# Binder design on a sheet and its flanking helix in acyl-CoA thioesterase

The surface this binder covers on acyl-CoA thioesterase is built around an exposed β-strand edge. A helix lies on one side, and on the other is a hydrophobic patch rimmed by lysine and arginine. All structures and binding outcomes described here are computed predictions, not measurements.

Target sequence: MNTFTKNIVVTQNNLDQLNHVNNVQYVQWVQDIAEQHWYKETTEAIRSTYFWVMINHYIEYKKEAKLGETIIVTTYVKETKGVKSTRIVEFSNLEDTLLAKSTTQWCFIDAKSKRPIRIPKDIAQIFS

Starting 68-residue minibinder: EKEFVFSVKGKYFERYGGNEFFAVNVESEEEKQEVIEILEGLIEYFKEGDDDDELIEFAKEIKDKLLS

Predicted complex (target, then binder):
């Protein structure tokens, strides 16, 4: 299974008025890591031909994250079917405690027509 | 806790249960029209073949918000 991992250190800009990482920030990080994983595994030719839109997001918040904490962000594709892909993003601390878990659905789009298109097998296999 | 989110190129959020539609970083008519075109493509595709009523309804709501 193709898994991508990176570390993020919480800064002041990531916080809400209660000094915890705000919920919108988690959604942004989910988008960022999905894009980074896509870029790492694909060519410019593929990325000029196709793009993804997020059509559904489910997130479970387990524990708050605070200023200066290191968050380990790990992502992988759980399932690919037709024009849709399901991606998991997990946020953990350095003690391996789960902070948040995101499940997103993405629809695969042909860049020229702007319409959904079936995910090619070679692309699906990259993330399997 | 479930949040329904729609995002095209990182620009749109809709929060389930809050009834607020957060349009983030749609700054031009060109960006708005591109997003509307993509939403229309989703609606047409899922209405014709894979019939995903929840997705269709979300796409229509976002489109209506952008046009208001």
């Amino acid at each position: 299974m193709n898994t991508f991992t990176k570390n993020i250190v919480v800064t002041q800009n990531n916080l809400d008025q209660l000094n915890h990482v705000n919920n919108v920030q988690y959604v942004q990080w989910v988008q960022d890591i999905a894009e980074q994983h896509w870029y790492k595994e694909t060519t410019e030719a593929i990325r000029s031909t196709y793009f993804w839109v997020m059509i559904n997001h489910y997130i479970e918040y387990k524990k708050e994250a605070k200023l200066g904490e290191t968050i380990i962000v790990t992502t992988y594709v759980k399932e690919t079917k037709g024009v849709k892909s399901t991606r998991i993003v997990e946020f953990s601390n350095l003690e391996d405690t789960l902070l948040a878990k995101s499940t997103t659905q993405w629809c695969f789009i042909d860049a020229k027509s702007k319409r959904p298109i079936r995910i090619p097998k070679d692309i699906a296999q990259i993330f399997s | 806790e479930k949040e329904f989110v729609f995002s095209v190129k990182g620009k749109y959020f809709e929060r389930y249960g809050g009834n607020e539609f957060f349009a983030v970083n749609v700054e031009s008519e060109e960006e708005k029209q591109e997003v509307i075109e993509i939403l229309e493509g989703l609606i047409e595709y899922f209405k014709e073949g894979d019939d995903d009523d929840e997705l269709i309804e979300f796409a229509k709501e976002i489109k209506d918000k952008l046009l208001s």

At the start, the binder's first strand pairs with the backbone of target Met54 and Asn56, while its first helix lies across target Phe51, Val83, Cys107 and Pro116. Each design is made from, and compared with, the best so far, called the reference.

## p.Val8Ile

Binder Val8, in the first strand, rests against target Val53. Is p.Val8Ile worth making?

Result: Not for binding; no difference is expected. Ile8 meets the same valine, and its extra carbon finds no new partner.

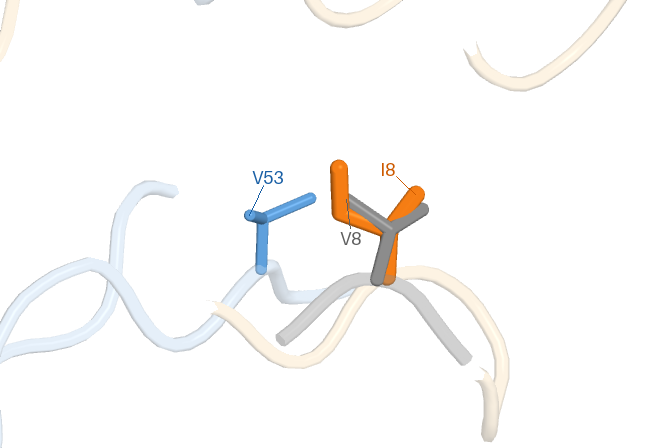
The p.Val8Ile change beside target Val53, with the old side chain gray, the new one orange and the target blue. Only one of the repeated predictions is pictured each time, with dashes for its possible hydrogen bonds; a bond that most other predictions lack is treated as absent in the text.

## p.Tyr12Ile + p.Glu44Asp

Binder Tyr12, in the second strand, has no steady target contact, and Glu44, in the first helix, forms a salt bridge with target Arg115. Can p.Tyr12Ile + p.Glu44Asp be regarded as beneficial?

Result: Yes, predicted binding improves, and both changes enter the reference. Ile12 nestles against Val27, Gln28 and Gln31 of the target helix. Asp44 keeps the bridge and also lies against Arg115, while binder Lys2 leaves target Tyr58. The branched isoleucine may fit the helix better than a ring does, but neither change is tested alone.

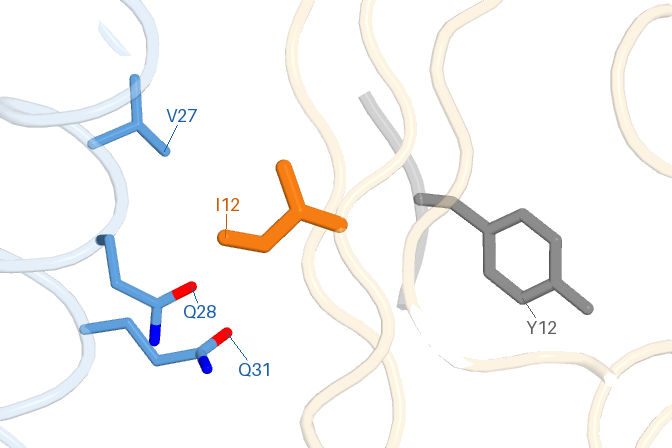
The p.Tyr12Ile change with target Val27, Gln28 and Gln31.

## p.Glu1Gln

The binder's terminal Glu1 only grazes target Tyr58 through Tyr61. Would p.Glu1Gln help or hurt the interaction?

Result: Neither, really, in the prediction. Gln1 makes a backbone hydrogen bond with target Ile59, which apparently adds little at the chain's end.

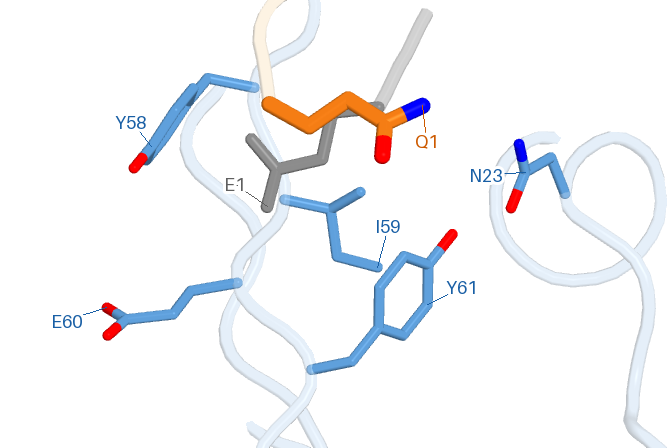
The p.Glu1Gln change with target Asn23, Tyr58, Ile59, Glu60 and Tyr61.

## p.Glu1Asp

What does p.Glu1Asp, which shortens that same loosely placed binder residue but keeps its charge, do to the interaction?

Result: Nothing notable; the modelled interaction holds. Asp1 just brushes target Tyr58, again suggesting that this side chain matters little. Glu1 stays.

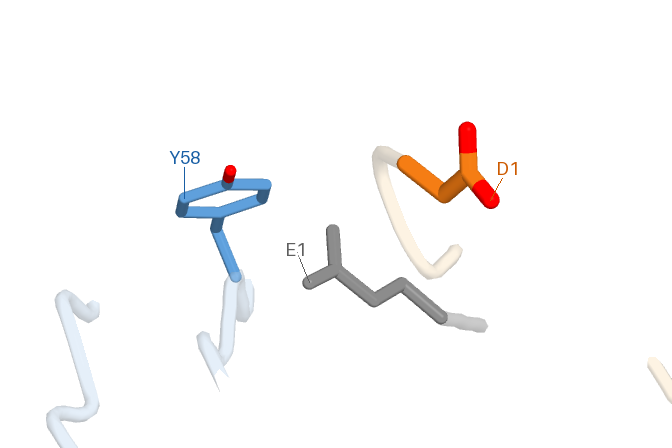
The p.Glu1Asp change near target Tyr58, with the old binder laid onto the new pose.

## p.Ser7Trp

Binder Ser7, in the first strand, hydrogen-bonds to target Gln31 and sits against target Met54, pairing with its backbone. Which binds more tightly, the p.Ser7Trp design or the reference?

Result: The reference is predicted to. Trp7 keeps both hydrogen bonds and reaches target Trp106, but binder Ile12 loses target Val27 and Gln28, and binder Asp44 lies less snugly against target Arg115. The large ring probably crowds its neighbours out of place.

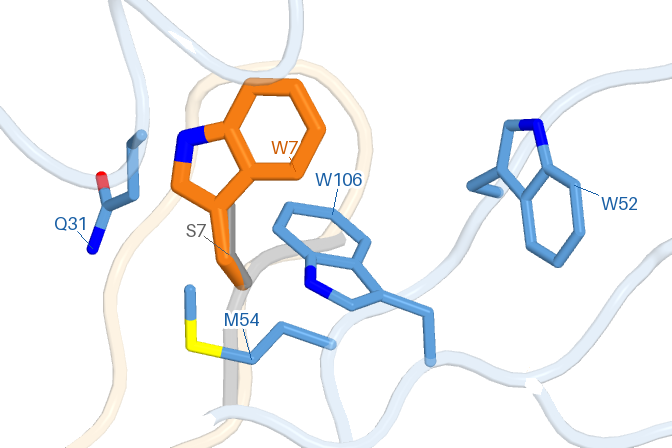
The p.Ser7Trp change with target Gln31, Trp52, Met54 and Trp106.

## p.Gly41Ser + p.Asp44Ala

In the binder's first helix, Gly41 skims the target's Lys114–Pro116 stretch and Asp44 pairs with target Arg115. Could p.Gly41Ser + p.Asp44Ala cost the binder some grip?

Result: No, the predicted grip stays as before, and so does the reference. Ser41 hydrogen-bonds to the Lys114 backbone, Ala44 has no steady contact, and binder Phe6 gains target Val53. Either the salt bridge is worth little or the new contacts offset its loss.

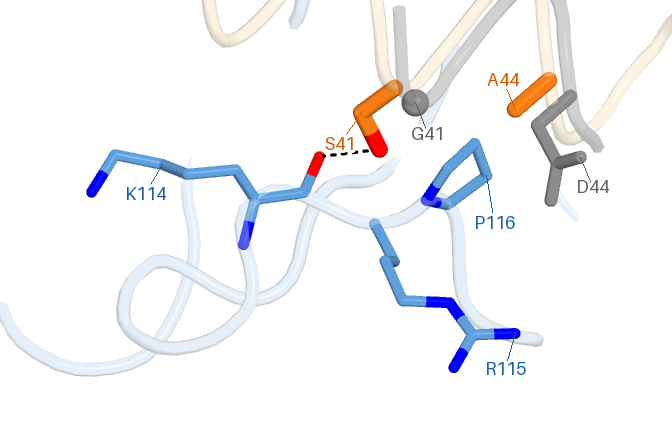
The p.Gly41Ser + p.Asp44Ala changes with target Lys114, Arg115 and Pro116.

## p.Gly41Trp + p.Leu55Ile

Binder Gly41 lightly touches that same stretch, and binder Leu55, in the second helix, leans on target Ile55. Is p.Gly41Trp + p.Leu55Ile worth it?

Result: Probably not; binding is predicted to fall sharply. Trp41 presses on target Lys114 and Arg115, and binder Asp44 loses its salt bridge. The new isoleucine still meets target Ile55, and some contacts form elsewhere. Bulk at position 41 is the likelier cause, though it is not isolated.

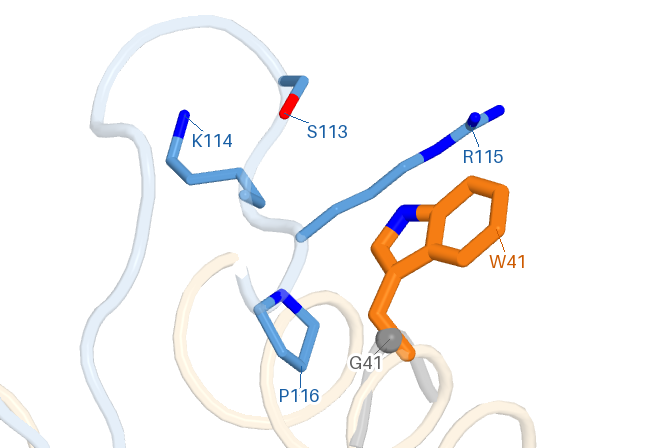
The p.Gly41Trp change with target Ser113, Lys114, Arg115 and Pro116.

## p.Ser7Ala

Binder Ser7 bonds to target Gln31 through its hydroxyl and to target Met54 through its backbone. Can p.Ser7Ala be regarded as beneficial?

Result: No, it is predicted to be inconsequential, so Ser7 stays. Ala7 loses the Gln31 bond but keeps the backbone pairing and packing with Met54. Small size seems to matter more than the hydroxyl.

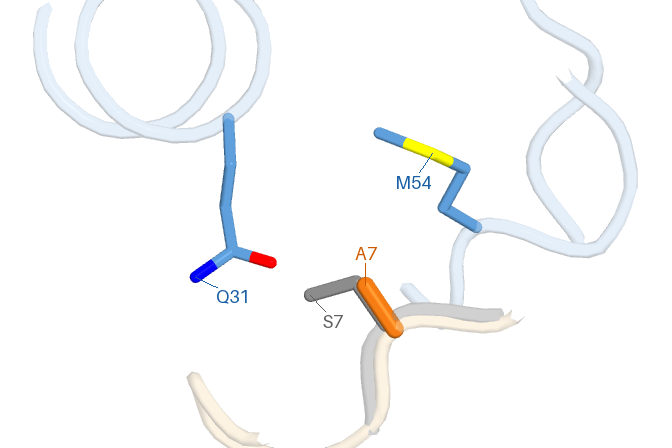
The p.Ser7Ala change with target Gln31 and Met54.

## p.Val5Trp + p.Gly41Ile

Binder Val5, in the first strand, lies against target Met54 and His57, while binder Gly41 grazes target Lys114 through Pro116. Would p.Val5Trp + p.Gly41Ile help or hurt?

Result: Hurt, and badly, by the prediction. Trp5 trades Met54 for target Val27, and Ile41 meets target Lys114 and Arg115. Despite gains elsewhere, binder Leu42 comes off target Cys107. Ile41 may prop the helix away from the surface, although Trp5 could share the blame.

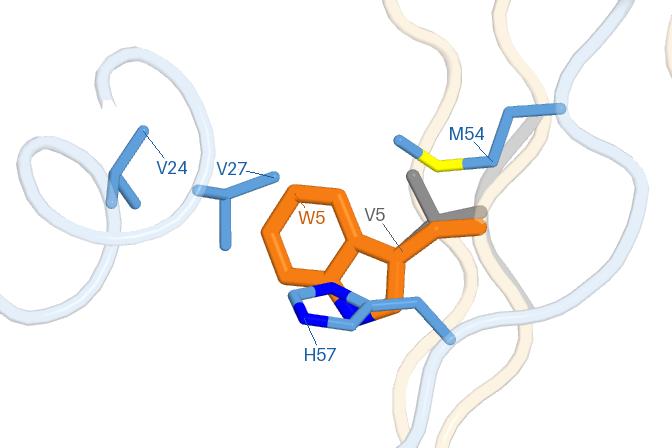
The p.Val5Trp change with target Val24, Val27, Met54 and His57.

## p.Phe6Leu

Binder Phe6, in the first strand, contacts target Ile55. What does p.Phe6Leu do to the interaction?

Result: It tightens the modelled interaction and is carried forward. Leu6 still contacts Ile55, binder Glu14 gains target Val24, and binder Val8 loses target Val53. A smaller hydrophobic residue may let the strands settle better, but the contacts do not clearly explain the gain.

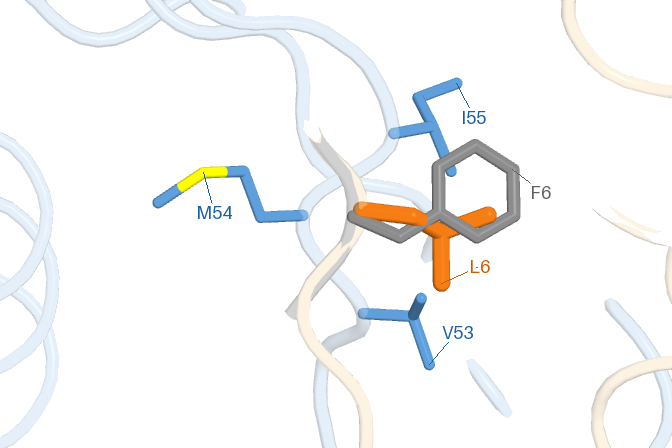
The p.Phe6Leu change with target Val53, Met54 and Ile55.

## p.Glu3Met + p.Ser7Ala

Binder Glu3, in the opening loop, hardly reaches target Val27 and His57, while binder Ser7 bonds to target Gln31 and Met54. Which binds more tightly, the p.Glu3Met + p.Ser7Ala design or the reference?

Result: Neither; they look equivalent in the prediction, and the reference stands. Met3 touches target Asn23, Ala7 holds on to Met54, and binder Ile12 loses Gln31. Alanine again appears small enough for this site.

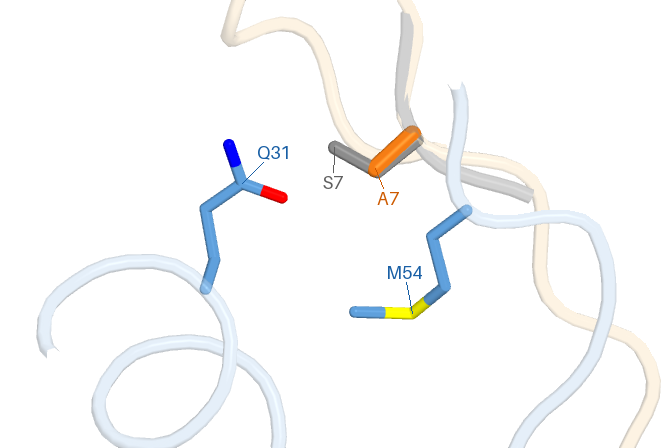
The p.Ser7Ala part of this design, with target Gln31 and Met54.

## p.Ile12Trp

Binder Ile12 fits against target Val27, Gln28 and Gln31. Could p.Ile12Trp cost some grip?

Result: Yes, the predicted grip loosens. Trp12 touches target Val24 and Gln31 but gives up Val27 and Gln28, and binder Glu14 loses Val24. Like the original tyrosine, this broad ring seems a poorer match for the helix than isoleucine.

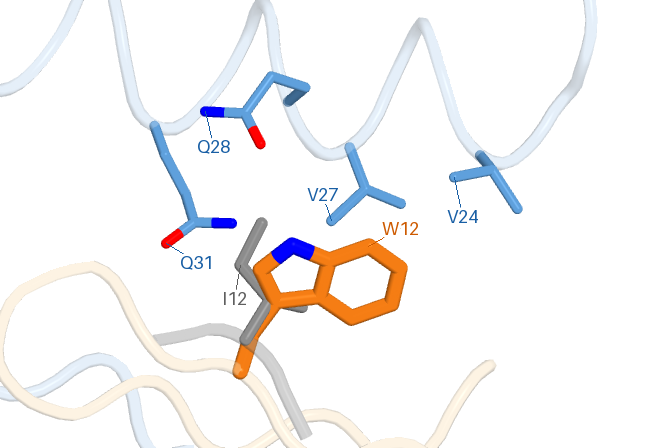
The p.Ile12Trp change with target Val24, Val27, Gln28 and Gln31.

## p.Ser7Phe + p.Tyr45Ser

Binder Ser7 engages target Gln31 and Met54, and Tyr45, in the binder's first helix, covers target Val83 and Pro116. Is p.Ser7Phe + p.Tyr45Ser worth making?

Result: Probably not; a large fall in binding is predicted. Phe7 lies against Gln31 and Met54, but binder Ile12 loses target Val27 and Gln28, as it does with Trp7. Ser45 keeps only Pro116. Crowding at one site and lost hydrophobic cover at the other may both contribute.

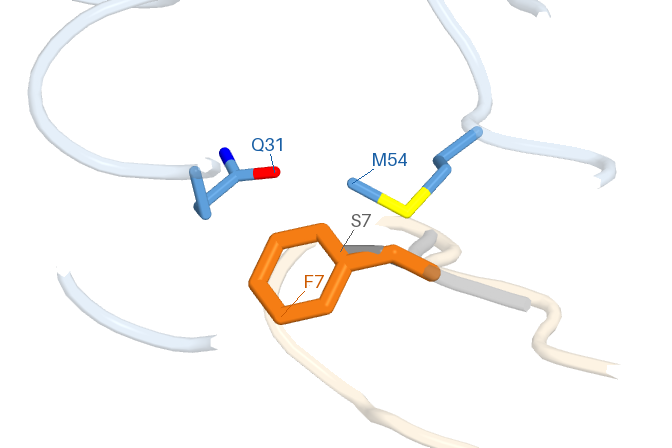
The p.Ser7Phe change with target Gln31 and Met54.

## p.Glu3Asn + p.Leu6Arg

Binder Glu3 brushes target Val27 and His57, and binder Leu6 rests on target Ile55. Can p.Glu3Asn + p.Leu6Arg be regarded as beneficial?

Result: No, it is predicted to be highly detrimental. The binder shifts: Arg6 pairs with the backbone of target Trp52, Asn3 ends up near target Arg47 and Phe51, and binder Ser7 loses target Met54. A charge facing a hydrophobic surface plausibly upsets the strand pairing, though Asn3 may also play a part.

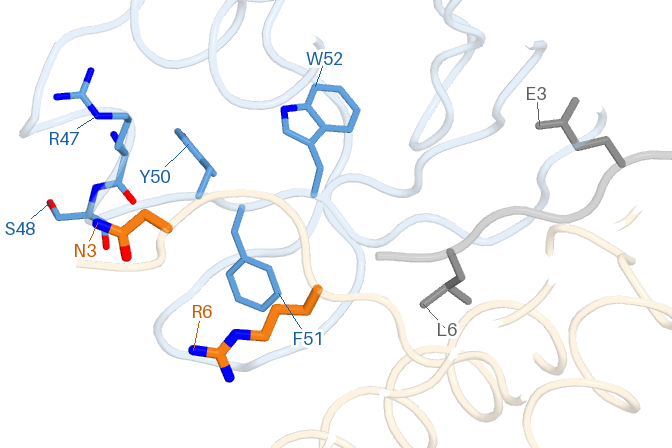
The p.Glu3Asn + p.Leu6Arg changes with target Arg47, Ser48, Tyr50, Phe51 and Trp52, the old binder laid onto the new pose.

## p.Leu42Arg + p.Asp44Glu

In the binder's first helix, Leu42 sits on target Cys107 and Asp44 bridges to target Arg115. Would p.Leu42Arg + p.Asp44Glu help or hurt?

Result: Hurt; predicted binding is far worse. The binder cannot be placed with confidence, so its contacts are unknown. The starting design accommodates Glu44, which points to Arg42 and the cost of burying a charge in the hydrophobic patch as the likelier cause.

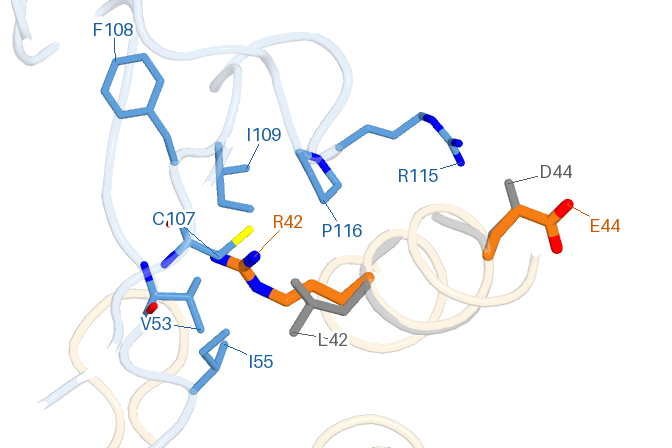
The p.Leu42Arg + p.Asp44Glu design laid onto the reference pose, with target Val53, Ile55, Cys107, Phe108, Ile109, Arg115 and Pro116.

## p.Leu6Ile + p.Phe21Asn

Binder Leu6 contacts target Ile55, while Phe21, in a binder loop, has no lasting target contact. What does p.Leu6Ile + p.Phe21Asn do to the interaction?

Result: It tightens the computed interaction, and both changes join the reference. Ile6 only skims target Val53, Met54 and Ile55, Asn21 finds no steady partner, and binder Glu3 now lies against target His57. Isoleucine generally favors strands, but the contacts leave the gain unexplained and neither change can be credited alone.

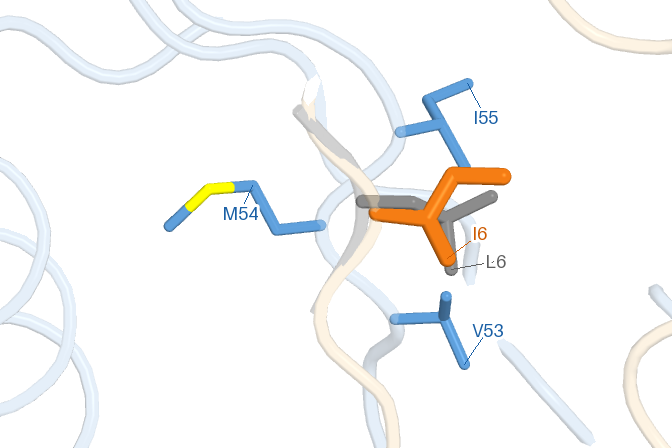
The p.Leu6Ile change with target Val53, Met54 and Ile55.

## p.Ala59Phe

Binder Ala59, in the second helix, makes no consistent target contact. Which binds more tightly, the p.Ala59Phe design or the reference?

Result: The reference does, as modelled. Phe59 and binder Ile6 both meet target Ile55, but binder Glu3 loses target His57, and binder Glu14 loses its hydrogen bond to target Asn23. The ring may tilt the binder away from those polar partners.

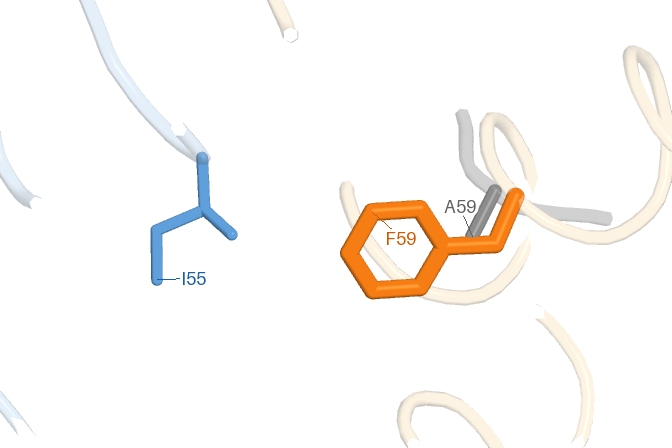
The p.Ala59Phe change with target Ile55.

## What does this target want from a binder?

The best design carries p.Phe6Ile + p.Tyr12Ile + p.Phe21Asn + p.Glu44Asp. It is predicted to bind far better than the start, and its interface is modelled with confidence.

Final sequence: EKEFVISVKGKIFERYGGNENFAVNVESEEEKQEVIEILEGLIDYFKEGDDDDELIEFAKEIKDKLLS

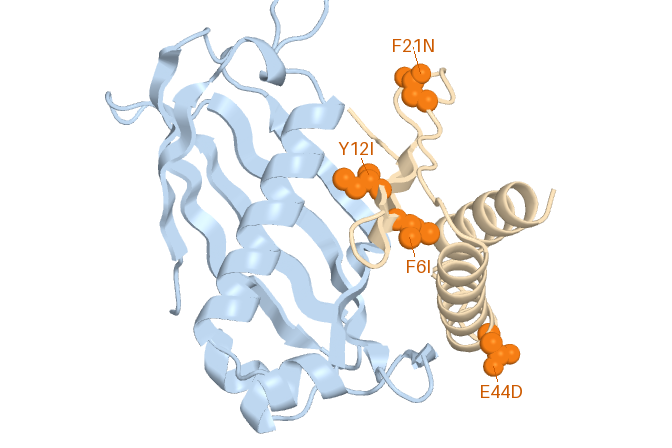
The final complex, with the target pale blue, the binder pale orange and side chains that differ from the start as orange spheres.

Along the strand edge, the predictions favor backbone pairing with target Met54, with binder Val5 against target Met54 and His57. Binder position 7 suits a small residue, serine or alanine, and position 6 an aliphatic one, leucine or isoleucine. Against the target helix, binder Ile12 is favored, while binder Glu3 and Glu14 hydrogen-bond to target Asn23.

Over the hydrophobic patch, the favored design places binder Ile38, Leu42, Tyr45, Phe46 and Leu55 on target Phe51, Ile55, Val83, Cys107 and Pro116, and keeps binder position 41 small. At the rim, binder Asp44 and Asp52 form salt bridges with target Arg115 and Lys84, though the first may be dispensable.

The predictions disfavor large aromatic rings at binder positions 7, 12 and 59. They also argue against bulk at 41 and arginine at 6 or 42, although that evidence comes only from paired changes. Overall, they favor side chains that preserve the fit of strand and helix over larger ones that add a contact but disturb others.